A phenylalanine set among aliphatic side chains marked the largely helical site addressed on bacterial inosine-5'-monophosphate dehydrogenase. The starting design was a 64-residue minibinder that met this site with two helices. All structures and binding outcomes described here were computed, not measured.

Target sequence: MQSTTVKDWMKDLVVFINPDATVTEGLALMRHRYSDSLIIEKTSDNAAYGIVTSIDISDKIVAQGKNPAETKMRELMVSPVITVPLNMVIGECADLMLKHHIHHLPVADNSGNIVGMISSSDFLVVAEAMGTNFKERSLH

Starting design: EYFTAAEIIELDKLKDELMLAALAFIVAMSNGGSEEEIEEARMEFRIYLYKYRRALRRFRRRRR

The predicted pose of the binder on its target:
Amino acid sequence: MQSTTVKDWMKDLVVFINPDATVTEGLALMRHRYSDSLIIEKTSDNAAYGIVTSIDISDKIVAQGKNPAETKMRELMVSPVITVPLNMVIGECADLMLKHHIHHLPVADNSGNIVGMISSSDFLVVAEAMGTNFKERSLH
Amino acid sequence: EYFTAAEIIELDKLKDELMLAALAFIVAMSNGGSEEEIEEARMEFRIYLYKYRRALRRFRRRRR
Repeated sequence: MQSTTVKDWMKDLVVFINPDATVTEGLALMRHRYSDSLIIEKTSDNAAYGIVTSIDISDKIVAQGKNPAETKMRELMVSPVITVPLNMVIGECADLMLKHHIHHLPVADNSGNIVGMISSSDFLVVAEAMGTNFKERSLH
Repeated sequence: EYFTAAEIIELDKLKDELMLAALAFIVAMSNGGSEEEIEEARMEFRIYLYKYRRALRRFRRRRR
């Protein structure tokens, strides 16, 4: 049985951006920080974090011919962001992603602070290791 | 490097299918699936991994 948790697989580098930053600035930050997701900062008017992914930008801006220099992150973001706790078993996290077709989930501690990010890419890395290394991955 | 629009669409579709297959494989292993269910999910994942990698290699070679 899988006993590994979100904490064990998550990336602890979380990239934040101001909701009034442009999509162009968001793309530059994603490239600079090697991240395909950004957490959109809270404001005095909106006390909830948001999230924007590179797929969101591709679908909503690039595919629709919009100008990323004239679009703000708050216009694309999904808010409030849905998070998962550190101690969620990774099988449960994978099931959540699969059922809802979600590829990025921020990880929150008990205080609601975002402390990491887990993505379908993290599961792909592990699936490759487990799917191609029979002897090492038969542990339950 | 640069892919045509048609190539990008195919790669995006294959990548999404690969990601879903990876998640399904992890779910099968985590939820105590039978050995048959786990192996089916593993083989499905390996098929999509092969398809994605093959398409990527093929499209890169056309740049030469």

Each variant was built from, and compared with, the best design so far, termed the parent.

L23K+V27L+R42T replaced binder Leu23, which lay against target Ala94, Met97, Leu98 and Phe123; Val27, against target Ala94 and Asp95; and Arg42, against target Gly131. It produced far looser predicted binding, with no reliable placement on the target. Burying lysine in a hydrophobic patch was a plausible cause, though not isolated.

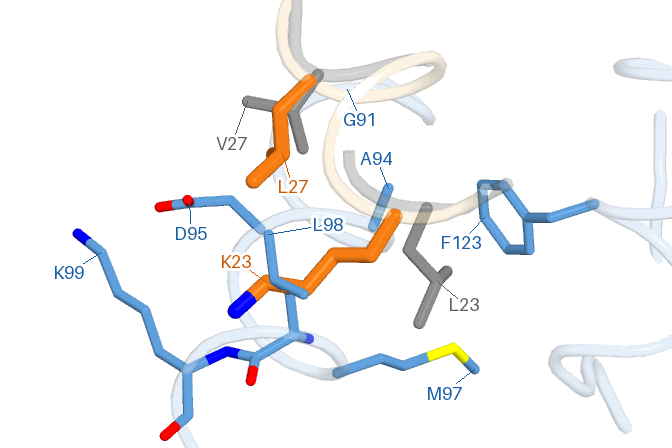
L23K+V27L overlaid on the parent's pose near target Ala94, Leu98 and Phe123, with old side chains gray, new ones orange and target residues blue. In every panel, a dashed line is a polar contact in that particular model; a bond that most other predictions lack is treated as absent in the text.

In the M29Q+S30H variant, which altered a methionine touching target Met130 and a serine grazing target Gly91, modelled binding was weaker than in the parent. Gln29 still met Met130 and His30 rested on Gly91, so the contacts did not explain the loss.

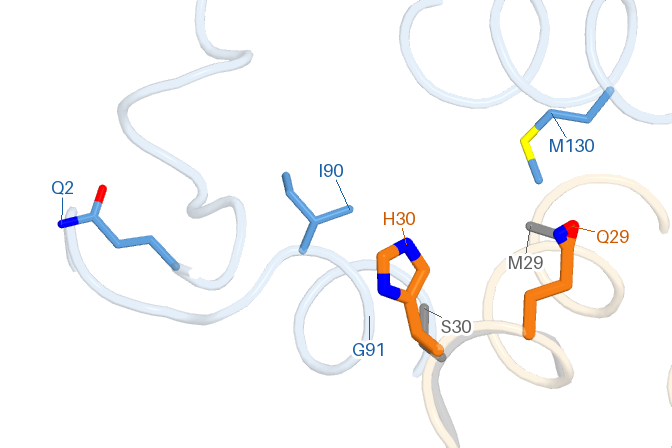
M29Q+S30H near target Gly91 and Met130.

R42L changed only the arginine lying on target Gly131. When it was introduced, the predicted complex was weaker. Leu42 reached target Gly131, Phe134 and Lys135, and binder Ile38 and Glu39 also met Phe134, a broader contact that left the decline unexplained.

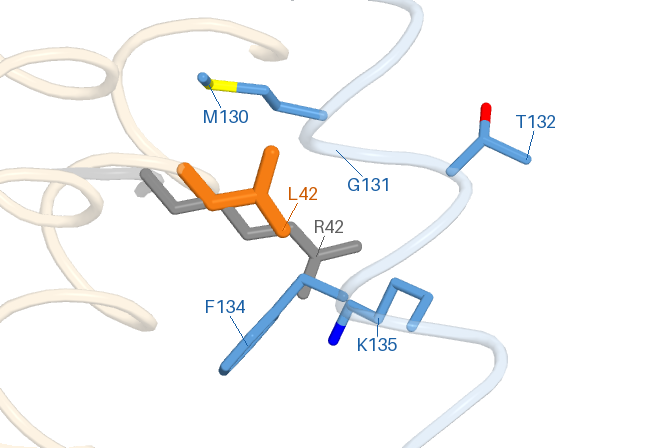
R42L near target Gly131, Phe134 and Lys135.

The binder was changed by L18Y+L23Y+I26L. Leu18 had touched target Leu124, while Leu23 and Ile26 shared target Ala94 and Phe123. Severe predicted impairment followed, without a dependable pose. Tyrosine may have been too bulky at position 23, but the other replacements could have contributed.

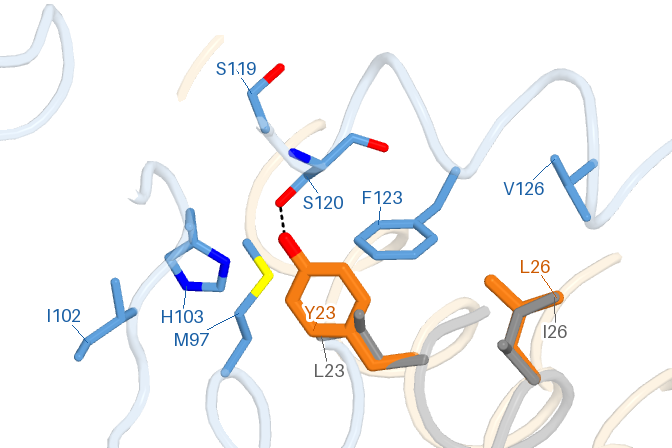
L23Y+I26L near target Met97, Phe123 and Val126.

M19N+S30T+R53A affected Met19, against target His103, Ser120, Ser121 and Leu124; Ser30, near target Gly91; and Arg53, salt-bridged to target Glu128. It made for a far worse predicted binder, whose position was uncertain. Losing the salt bridge was one possible reason.

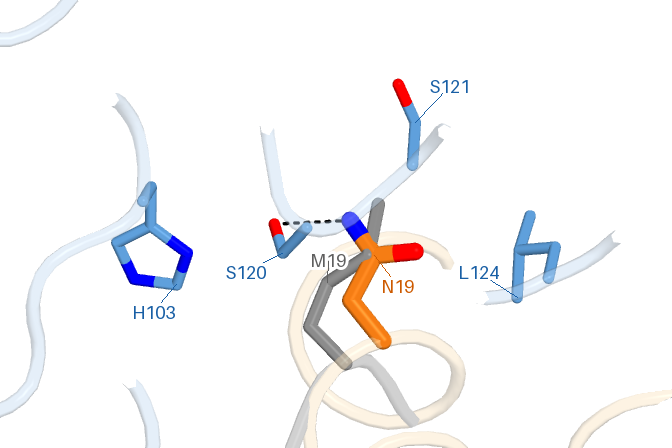
M19N near target His103, Ser120, Ser121 and Leu124.

R53I replaced only the arginine paired with target Glu128. Compared with the parent, it produced far looser computed binding and no trustworthy pose. Isoleucine cannot pair with a carboxylate, suggesting that the salt bridge anchored the second helix.

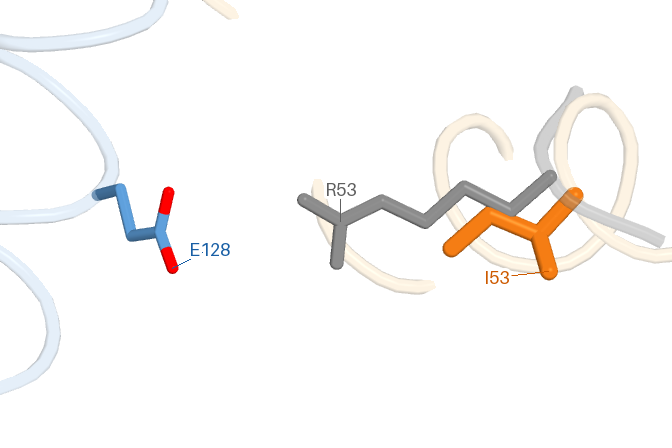
R53I beside target Glu128.

In the M19E+R42L+R46E variant, the replaced residues were Met19, on the target patch around Ser120, and Arg42 and Arg46, which touched target Gly131 and hydrogen-bonded to its backbone, respectively. Predicted binding was stronger, and this variant became the parent. Glu19 hydrogen-bonded to target Ser120 and the Ser121 backbone, Glu46 formed a salt bridge with target Lys135, and binder Leu42, Met29 and Ile38 gathered on target Phe134. Because R42L alone had been unfavorable, one or both glutamates probably supplied the gain or made the leucine useful.

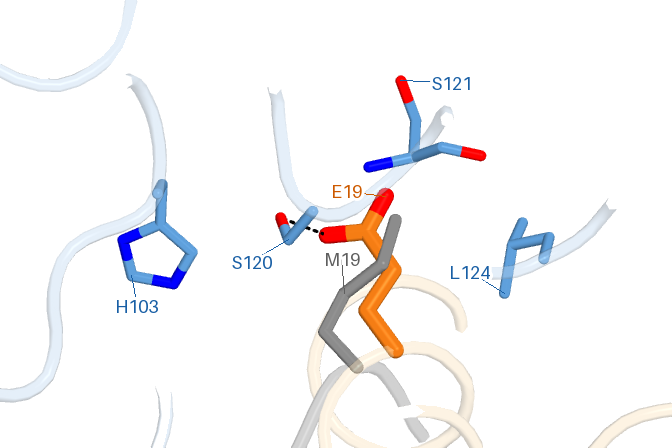
M19E near target Ser120, Ser121 and Leu124.

A22N+L23V+R53K altered Ala22, against target Leu124; Leu23, in the hydrophobic patch; and Arg53, paired with target Glu128. When it was introduced, the modelled complex was far weaker and its arrangement unresolved. Retaining a positive charge at position 53 did not save the combination, although any of the replacements could have been responsible.

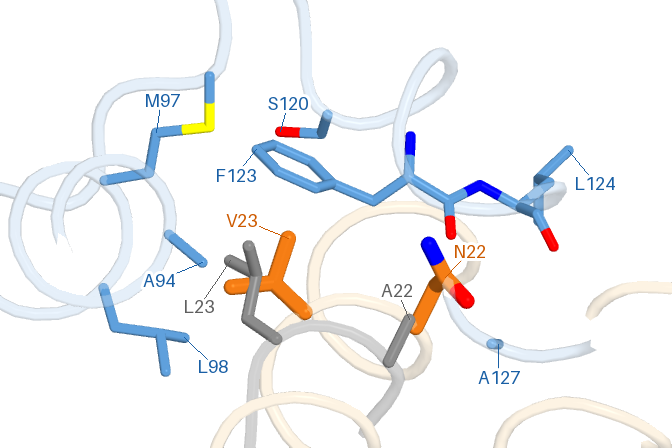
A22N+L23V near target Leu98, Phe123 and Leu124.

The binder was changed by S30H at the serine that skimmed target Gly91. Predicted enhancement followed, and the replacement was carried forward. His30 lay against Gly91, probably filling space that serine left open. This implicated M29Q in the earlier paired loss, although the parents differed.

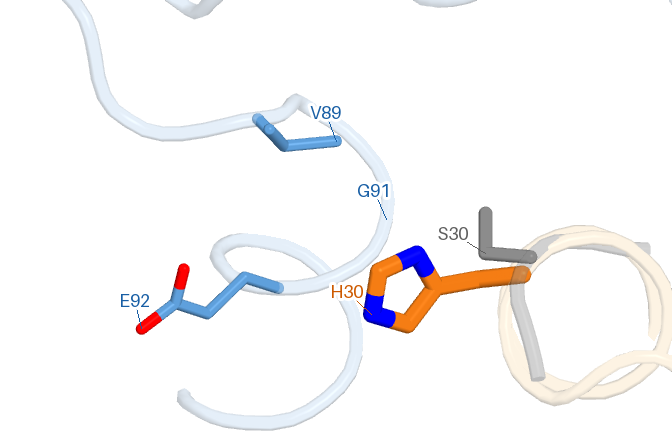
S30H near target Val89, Gly91 and Glu92.

E35D shortened a second-helix glutamate resting on target Phe134. It made for an essentially unchanged binder in the prediction and was not retained. Asp35 only brushed the ring, suggesting that this contact mattered little.

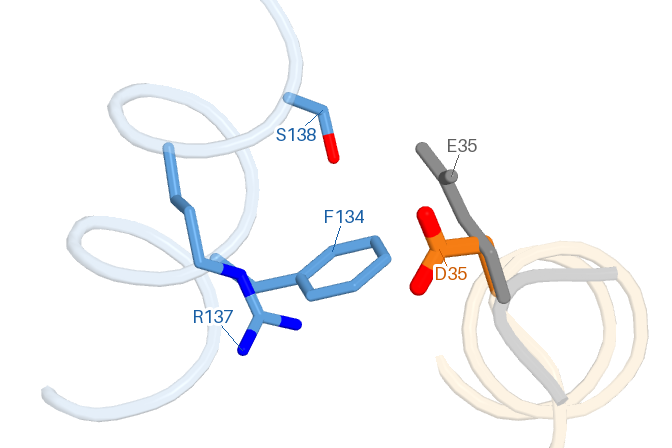
E35D near target Phe134, Arg137 and Ser138.

L23F+I26L+E46W replaced the leucine and isoleucine on target Phe123 and the glutamate paired with target Lys135. It produced far looser predicted binding. Phe23 left target Leu98 and reached Trp9 and Ile118, Leu26 lost target Ala94, and Trp46 made only glancing contact. A shifted pose and the lost salt bridge may both have contributed.

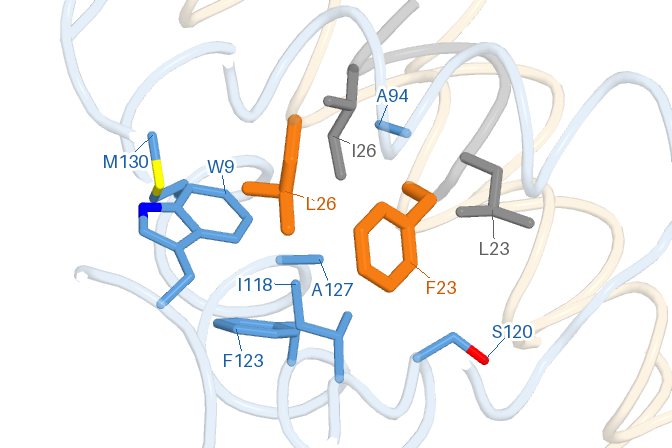
L23F+I26L near target Trp9, Ile118 and Phe123.

The I26V+E39A variant trimmed Ile26, against target Ala94, Phe123, Val126, Ala127 and Met130, and Glu39, against target Phe134. Its computed bond with the target was stronger, and it became the parent. Both smaller residues kept these partners, and binder Ala22 gained target Phe123. The helices may have seated more closely, but neither replacement was tested alone.

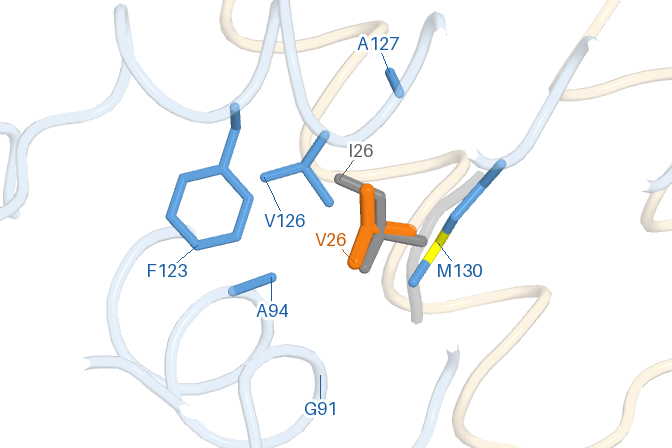
I26V near target Ala94, Phe123, Val126 and Met130.

Y2N+A39S altered a loop tyrosine with no persistent target contact and the alanine on target Phe134. When it was introduced, the predicted complex was about as tight as before, and the parent stood. Ser39 scarcely reached Phe134, apparently at little cost.

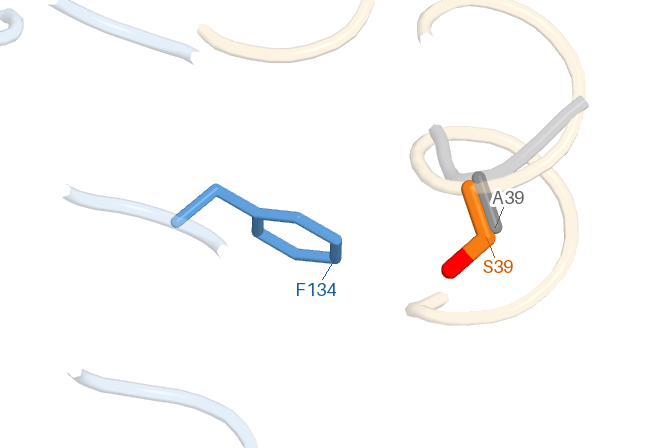
A39S beside target Phe134.

The binder was again changed by E35D, with Glu35 now only grazing target Phe134 and Arg137. No net effect on binding was predicted, and the parent was kept. Asp35 met Phe134 and formed a salt bridge with Arg137, perhaps too exposed to water to add much.

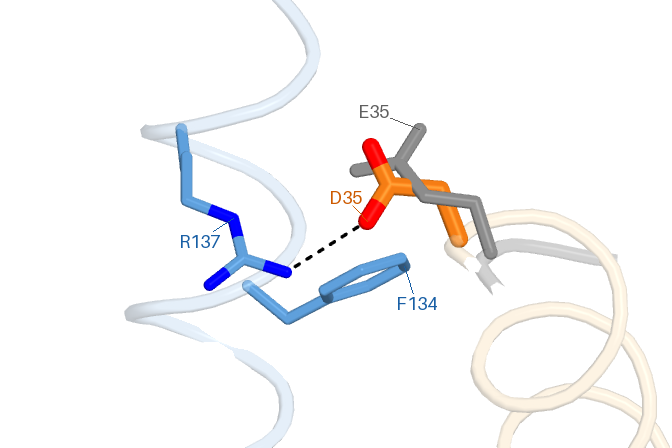
E35D near target Phe134 and Arg137.

A24I+E35D+A39S combined the same changes around target Phe134 with replacement of Ala24, which lightly touched target Leu98. It made for a binder of similar predicted strength and was not adopted. Ile24 lay on Leu98, Asp35 paired with target Arg137, and Ser39 drew back from Phe134. These effects were presumably small or offsetting.

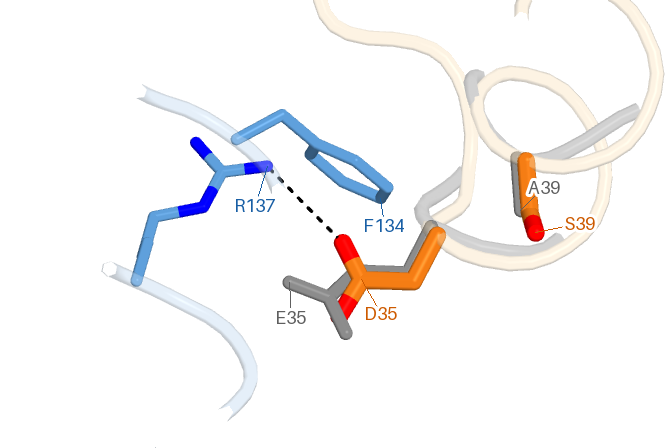
E35D+A39S near target Phe134 and Arg137.

L23V+H30F replaced the leucine in the hydrophobic patch and the histidine on target Gly91. It produced far looser modelled binding. Val23 kept the leucine's partners, but Phe30 moved to target Met1, Ile90 and Met130, and binder Glu19, Ala22 and Val26 lost target Leu124, Phe123 and Ala94, respectively. Either replacement could have unseated the first helix.

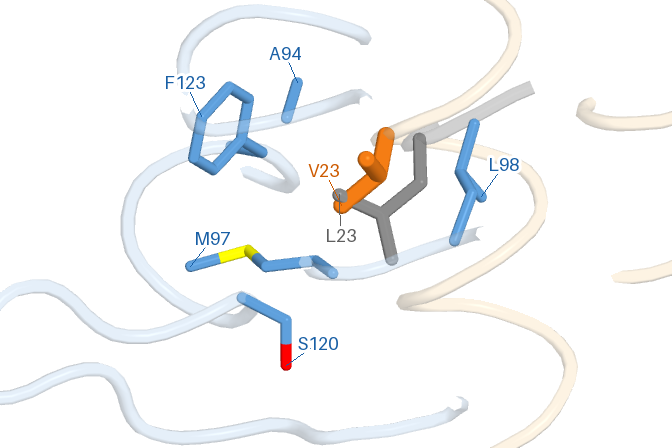
L23V near target Ala94, Met97, Leu98 and Phe123.

In the E35D+Y48R variant, which altered the glutamate skirting target Phe134 and Arg137 and a tyrosine outside the interface, predicted binding was about as strong as in the parent, which was retained. Asp35 touched Phe134 and Arg48 found no lasting partner, consistent with both positions being peripheral.

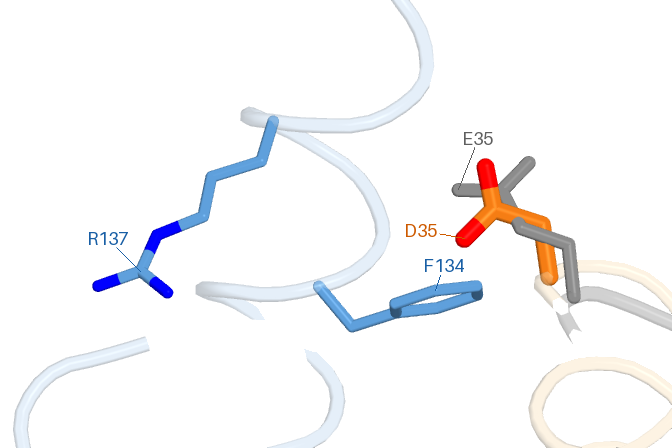
E35D beside target Phe134 and Arg137.

A22T+F25Y+I38V altered Ala22, on target Phe123 and Leu124; Phe25, on target Ala127, Met130 and Gly131; and Ile38, on target Phe134. When it was introduced, the predicted complex was far weaker. Thr22 kept its partners, but Tyr25 lost Gly131, Val38 disengaged, and binder Leu42 and Leu49 also lost contacts. Added bulk and polarity on the first helix may have lifted the second, though the shorter Val38 could also have mattered.

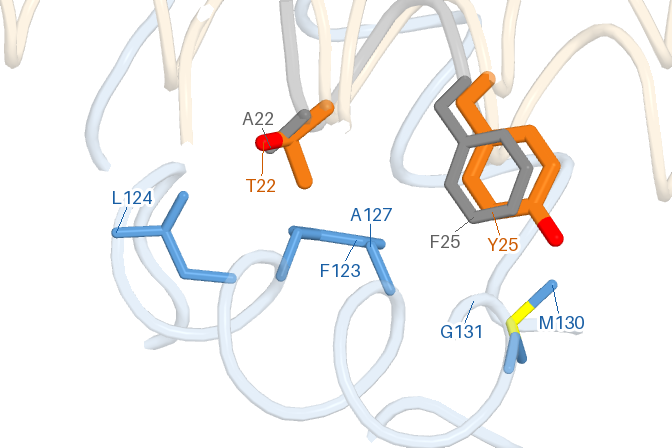
A22T+F25Y near target Phe123, Leu124, Ala127 and Met130.

The best design overall carried M19E+I26V+S30H+E39A+R42L+R46E and was predicted to bind far better than the starting design, with a confidently modelled interface.

Final design: EYFTAAEIIELDKLKDELELAALAFVVAMHNGGSEEEIAEALMEFEIYLYKYRRALRRFRRRRR

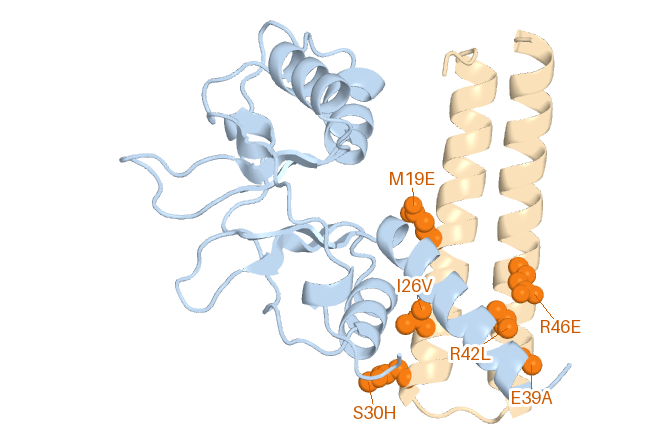
The whole final complex, with the target pale blue, the binder pale orange and side chains that differ from the start as orange spheres.

The predictions favored a closely fitted hydrophobic face on the binder's first helix: Leu23 against target Ala94, Met97, Leu98 and Phe123, supported by compact Ala22, Val26 and Val27 and aromatic Phe25. Histidine was preferred to serine at position 30, over target Gly91. Binder Met29, Ile38, Ala39 and Leu42 provided a nonpolar surface for target Phe134, although Leu42 was favored only in combination.

Among polar contacts, the clearest predicted preference was for binder Arg53 opposite target Glu128. Glutamates at positions 19 and 46, facing target Ser120 and Lys135, were favored as part of the same combination as Leu42. Replacements at positions 2, 24, 35 and 48 made little difference, even where they added contacts. The predictions argued against enlarging Ala22 or replacing Leu23 or Arg53: every variant that did so fared far worse, although of these positions only 53 was tested in isolation.